# Nanobody mutations at the surface of an acyl-CoA dehydrogenase family protein

The starting design was a 117-residue nanobody that lay with all three CDR loops against a largely helical surface of its target, an acyl-CoA dehydrogenase family protein from Actinomycetes.

Target sequence: MDFTYDDEQKALREAVRGLATKAYGEFENRRRAVAEDPGFDESQWARLAEMGVLGLPFSEDDGGVGAGPVEIGLVCQELGRVLAPEPFLASVVHAGGLVAAAGSPEQRADLLGRLSAGEIVLAAADTSPGGRWSSSAEGVTAAQDGDSWTLTGVRDPVPNGARADYLVVSASLPDGGTGLFVVEGASATRTDYAVFDGSRA

Starting nanobody: QVQLVESGGGLVQAGGSLRLSCAASGITVENYIMAWYRQDPGKQRALVARINIDGSTNYDDSVKGRFTISRDNAKNTVHLQMNSLKPEDTAVYYCNARRLFSRTGYWGQGTQVTVSS

The predicted pose of the binder on its target:
Amino acid sequence: MDFTYDDEQKALREAVRGLATKAYGEFENRRRAVAEDPGFDESQWARLAEMGVLGLPFSEDDGGVGAGPVEIGLVCQELGRVLAPEPFLASVVHAGGLVAAAGSPEQRADLLGRLSAGEIVLAAADTSPGGRWSSSAEGVTAAQDGDSWTLTGVRDPVPNGARADYLVVSASLPDGGTGLFVVEGASATRTDYAVFDGSRA
Amino acid sequence: QVQLVESGGGLVQAGGSLRLSCAASGITVENYIMAWYRQDPGKQRALVARINIDGSTNYDDSVKGRFTISRDNAKNTVHLQMNSLKPEDTAVYYCNARRLFSRTGYWGQGTQVTVSS
């Protein structure tokens, strides 16, 4: 087995390279896209979605194709070649990966399906300010309010958090465990970090 | 809904030409691997020509130099120009659209091409 890519992997590289070069080969186009809301070119996000790139790591039942780490690396490499601002790493790899690993079947089908289709952008809010890595969900607490949950606390950093439609948030449960919650981004105060103050989940 | 609609098939004399068209709706042909397949009665569909997302093309050896696949992104159509037709080119021709790594794709209804001697 040599170390070169197979034919499907080469086709992926060339497709993403062509899209990225056409969009951002001119530096002014990138600068304009980053300066405007939502900080990336939504038409390019939609093209990545239609090509199947945003669904690469997810199962077919969840809207994807079940591709592996090599394919993910190829996409990151080609987007990085032109400094494409599209939030593939933060949204698909990180936040989408959390939903794929820990979401209910309903959450996976809904969120990963919509993410794969380019309809939403996700961000992961699983890091506390100034804190060290921890398996616990310190910094955000969850309290049950009837049939819903309320989150309170701070996550920092939250890559792509200021513009994400949904945040995937780790939180401490009342009985001492850790929960993973999907929160509308508008329910949090956001910059490069997210503050939850009674945000419903 | 994704639809692929083939047209341009028919009866033609050997040595003649036909141009098949595949009109797509519900997808953007530029973002898919587009292909033409053909099927003889009782056999599996066989690849004839493919145009990749980057625009590069691949052909079955039996049609190289005679057939040309092309893509018109403005009209969202894919074409197969078939020249120097032979009786063995007689088949139902199908348009296909698929994503990379996908086990599933979209198929048109097929268009009959008949080459008489």

Residues are numbered sequentially along each chain, and all mutations are in the nanobody. In CDR1, T28, N31 and Y32 gathered around target E50, while E30 formed a salt bridge with target K22. In CDR2, I53 rested on target A15, and D54 lay near the like charge of target E14. In CDR3, R98 paired with target E8, R99 hydrogen-bonded to the backbone of target E50, and L100 and F101 packed around target L12.

All structures and effects described here were computed, and none was measured.

## CDR1 and CDR3 against the target helices

The T28R+Y32D mutant was predicted to bind far more weakly than the starting design. T28 had hydrogen-bonded to target E50, and Y32 had packed against it, but the mutant could not be placed reliably on the target. An aspartate beside that glutamate may have been repelled, although either mutation could have been responsible.

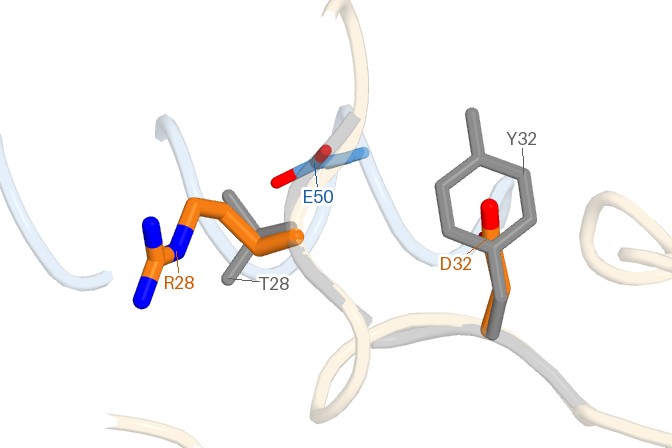
T28R+Y32D is laid onto the earlier pose beside target E50, with old side chains gray, new ones orange and target residues blue. In every panel, a dashed line is a polar contact in that particular model; only those that persist from model to model count as bonds in the text.

For the L100D mutant, the modelled interface bound far worse. The leucine had covered target A11 and L12, and with aspartate no dependable pose emerged. Burying a carboxylate against nonpolar side chains, close to target E8, was probably too costly.

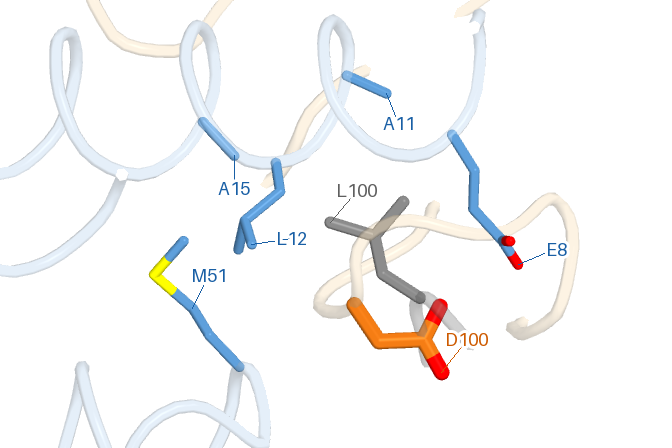
L100D is shown with target E8, A11, L12, A15 and M51.

The predicted interaction between the target and the N31L+R99Q mutant benefited, making this the best design so far. L31 gave up the asparagine's hydrogen bond to target E50 and packed against target R47 and E50. Q99 preserved the arginine's hydrogen bond to the E50 backbone and its packing on target M51. The gain could not be assigned to either mutation, and both were carried forward.

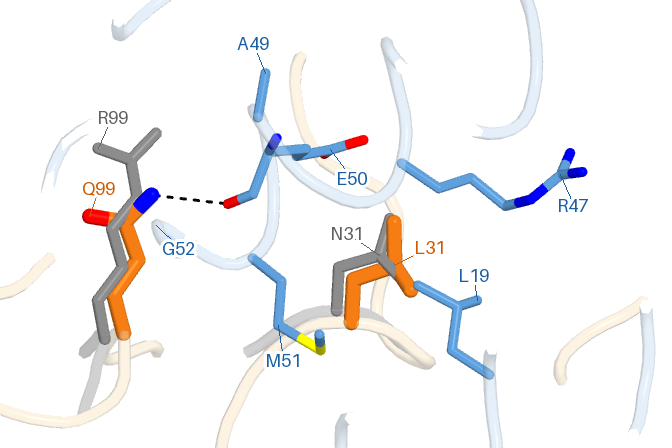
N31L+R99Q is shown near target R47, E50, M51 and G52.

## CDR2 and neighboring positions

As a result of N52L, predicted affinity increased, and the mutation was retained. The asparagine had made no lasting contact, whereas leucine packed on target D7, E8 and A11, plausibly using the alanine and the aliphatic parts of the acidic side chains. Nanobody I33 also reached target E8, L31 reached target M51, and E30 switched its salt bridge from target K22 to R47. Nanobody D54 no longer lay close to the charge of target E14, so some benefit may have come from a wider resettling.

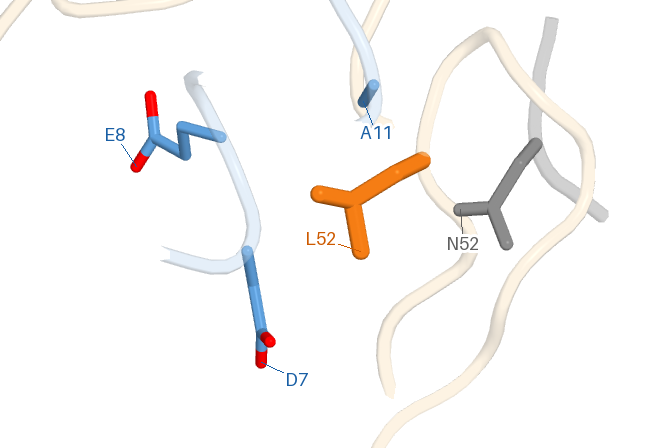
N52L is shown with target D7, E8 and A11.

The R98G mutant was predicted to bind far more weakly than the best design so far. Glycine could not replace the CDR3 arginine's salt bridge with target E8. Nanobody R50 also lost its salt bridge with target D7, I33 left target E8, and E30 parted from target R47. R98 thus appeared to anchor more than its own contact, though glycine may also have loosened the loop.

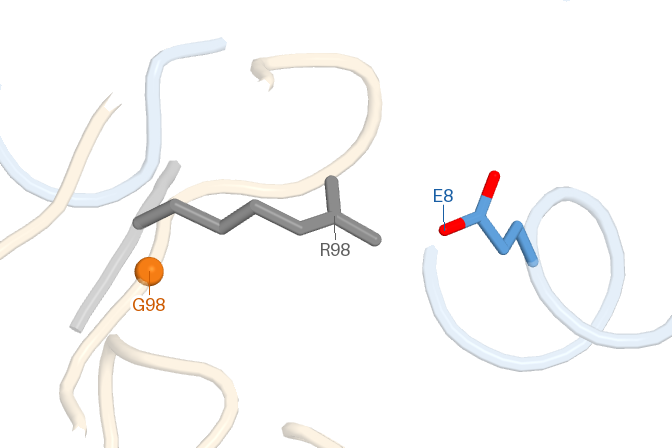
R98G is shown with target E8.

For the I53F+S102T mutant, the computed interface bound worse. F53 packed on target A11, A15 and M51, as isoleucine had. In CDR3, T102 touched target E60 and V65 but lacked the serine's hydrogen bond to E60, and the backbone of nanobody R103 lost its hold on the same glutamate. New contacts with target M1 and Y5 evidently did not compensate. Either the bulky ring or the weakened hydrogen bonding could have contributed.

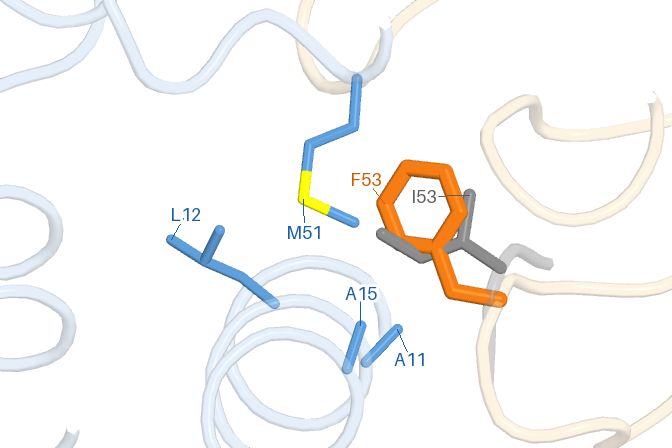
I53F is shown with target A11, L12, A15 and M51.

The predicted interaction between the target and the L31N mutant was essentially unaffected. Restoring asparagine in CDR1 recovered the hydrogen bond to target E50 and gave up packing on target R47. In this background the two arrangements seemed interchangeable, and L31 was kept.

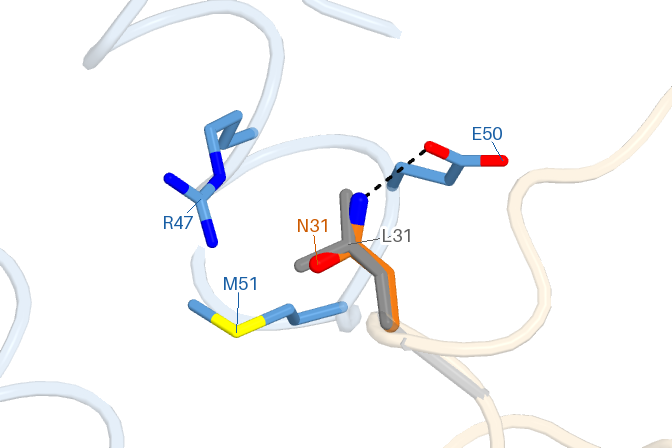
L31N is shown with target R47, E50 and M51.

As a result of L52R, predicted affinity decreased. Although target D7 and E8 offered opposite charges, arginine settled on neither, and the leucine's packing was lost. Nanobody I33 left target E8, and E30 returned to target K22. As with the original asparagine, a polar side chain seemed less suited to this site than one that packed against the helix.

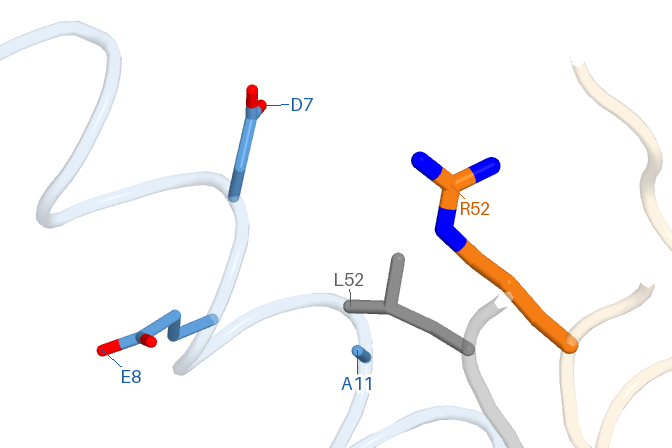
L52R is shown with target D7, E8 and A11.

## CDR3 contacts and the CDR1 flank

The F101W mutant was predicted to bind more weakly than the best design so far. Tryptophan kept the phenylalanine's packing on target E8, Q9, L12, L56, A67 and E71 and added V65, but the backbone hydrogen bond to E8 disappeared. Nanobody S102 also lost its hydrogen bond to target E60. The larger ring probably displaced the loop from a pocket that phenylalanine already filled.

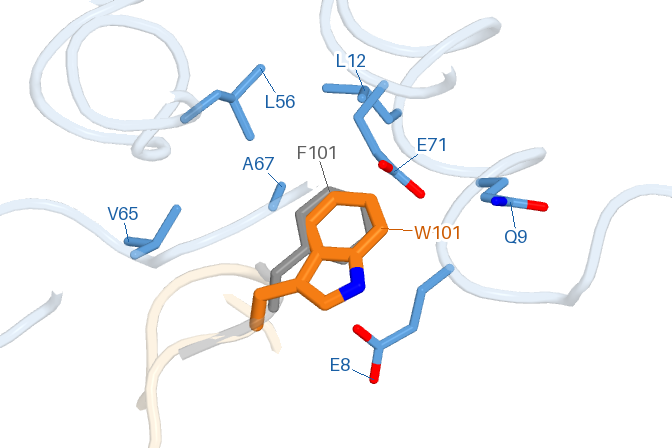
F101W is shown among target E8, Q9, L12, L56, V65, A67 and E71.

For the Q99R mutant, the modelled interface bound about as well as before. Arginine still packed on target M51 but lacked the glutamine's hydrogen bond to the target E50 backbone and its contacts with target G52 and V65. The contacts did not explain this tolerance, and Q99 stayed. Neither half of N31L+R99Q had therefore proved necessary when reverted alone in the L52 background.

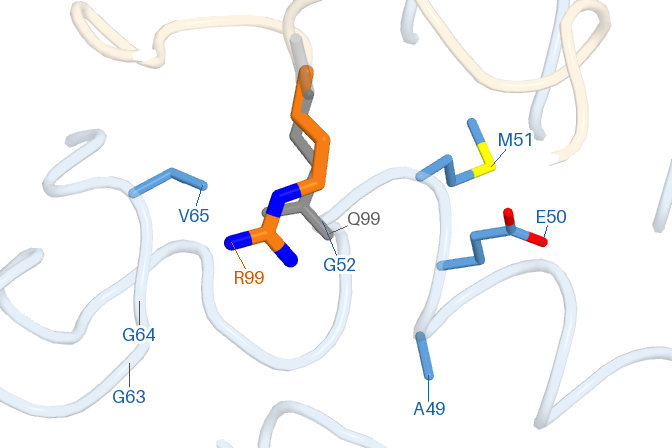
Q99R is shown near target E50, M51, G52 and V65.

The predicted interaction between the target and the L31R+L52Y mutant suffered. R31 gained a salt bridge with target E50 but also approached the like charge of target R47, which lost its pairing with nanobody E30. Y52 packed on the same target residues as leucine, yet nanobody R50 lost its salt bridges with target D7 and E8. Repulsion at position 31 and crowding at position 52 were both plausible causes.

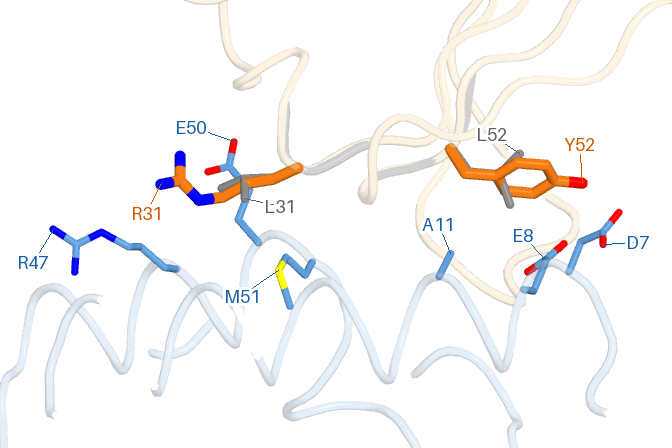
L31R+L52Y is shown with target D7, E8, A11, R47, E50 and M51.

As a result of L31K+I33N, predicted affinity decreased sharply. L31 had packed on target R47, E50 and M51, and I33 on target E8, but the mutant had no reliable bound arrangement. The lysine may have been repelled by R47, or the asparagine may have withdrawn nonpolar support near E8.

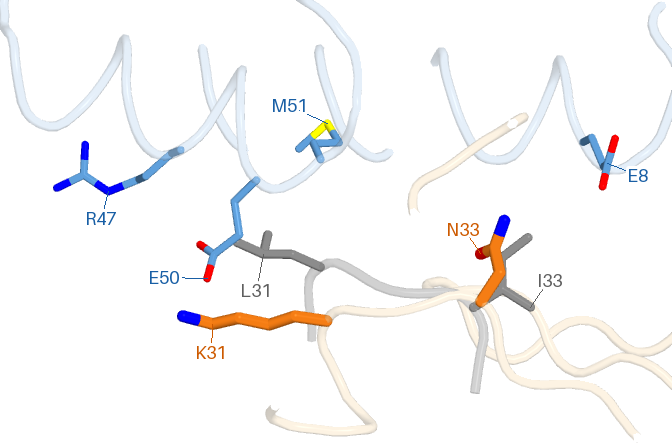
L31K+I33N is shown with target E8, R47, E50 and M51.

The I27Y+S102K mutant was predicted to bind about as tightly as the best design so far, and was not adopted. Position 27 only grazed target E50 with either side chain. K102 lay against target E60 and V65, losing the serine's hydrogen bond to E60 without forming a salt bridge. That hydrogen bond thus appeared dispensable, at least in this combination.

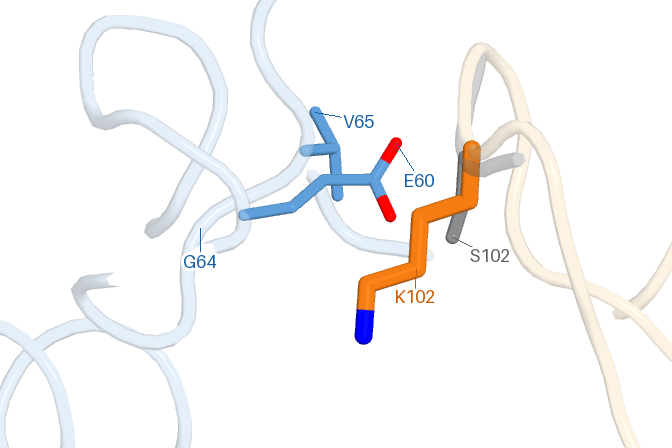
S102K is shown with target E60, G64 and V65.

For the G26R mutant, the computed interface bound much as before, and glycine was kept. G26 had made no persistent contact, and arginine only brushed target E50, probably too remotely for the charge to matter.

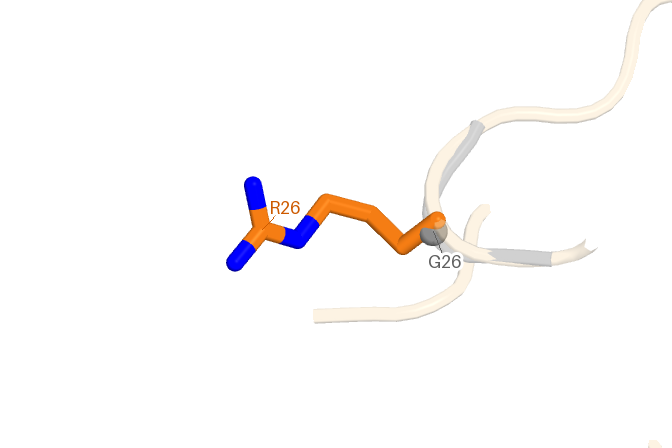
G26R is shown with no target residue near enough to be drawn.

## CDR2 along the helix and the CDR3 edge

The predicted interaction between the target and the D54M mutant suffered. Aspartate had packed on target A11 and E14, whereas methionine reached farther along, to E14, A15 and G18. Nanobody R50 lost its salt bridges with target D7 and E8, and I33 again left E8. Removing an acid near target E14 might have seemed helpful, but the longer side chain apparently shifted CDR2 away from more useful contacts.

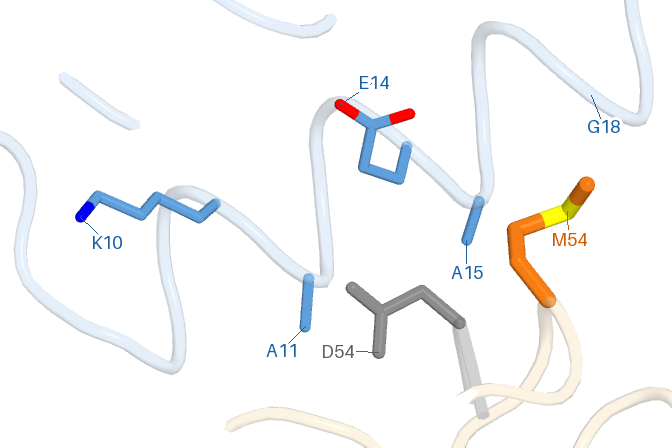
D54M is shown with target K10, A11, E14, A15 and G18.

As a result of I53T, predicted affinity increased, giving a new best design so far. Isoleucine had packed on target A11, A15 and M51, whereas threonine hydrogen-bonded to the backbone of A11. Threonine keeps the branched shape of isoleucine in a smaller side chain with a hydroxyl, which probably suited a close approach to the helix.

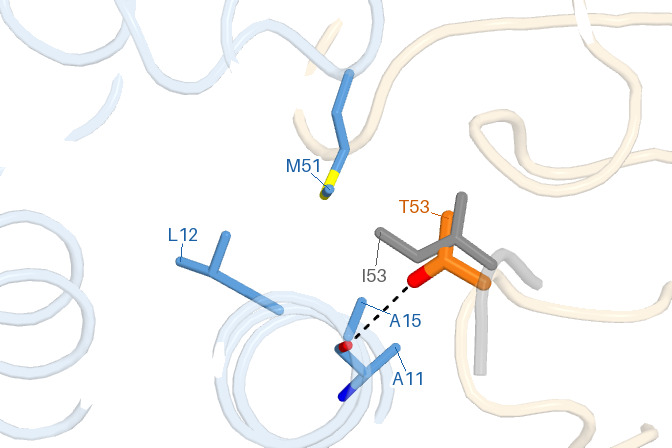
I53T is shown with target A11, L12, A15 and M51.

The T104S mutant was predicted to bind about the same as the best design so far, and threonine was retained. Both side chains made only glancing contact with target E60, so removing a methyl group presumably changed little.

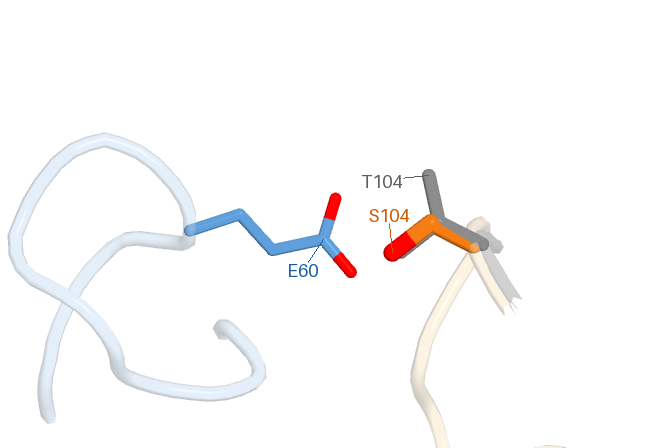
T104S is shown with target E60.

## The resulting interface

The best design overall carried N31L+N52L+I53T+R99Q. It had a confidently modelled interface and was predicted to bind far better than the starting design.

Final nanobody: QVQLVESGGGLVQAGGSLRLSCAASGITVELYIMAWYRQDPGKQRALVARILTDGSTNYDDSVKGRFTISRDNAKNTVHLQMNSLKPEDTAVYYCNARQLFSRTGYWGQGTQVTVSS

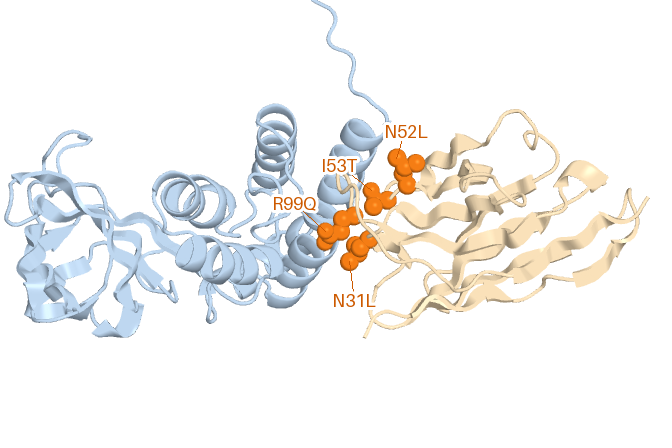
The final complex is shown with the target pale blue, the nanobody pale orange and the side chains that differ from the start as orange spheres.

The predictions favored a binder centered on the target helix running through D7, E8, A11 and L12. Nanobody R98 paired with target E8, and nanobody R50, which was never mutated, paired with both acids. Nonpolar packing came from L100 and F101 around target L12, with I33 beside target E8. In CDR2, the preferred residues were leucine at 52, a small hydrogen-bonding threonine at 53 and the original aspartate at 54. Nanobody T28 and Y32 held target E50, although they were tested only together. Position 31 accepted leucine or asparagine, position 99 accepted glutamine or arginine, and peripheral positions 26, 27 and 104 tolerated the changes tried.

The predictions disfavored removing R98, placing an acid at 100 or arginine at 52, and enlarging 101 to tryptophan or 54 to methionine. A positive charge at 31, near target R47, was also suspect, though it appeared only in double mutants. Overall, snug side chains that preserved the salt bridges to target D7 and E8 fared better than added bulk or charge.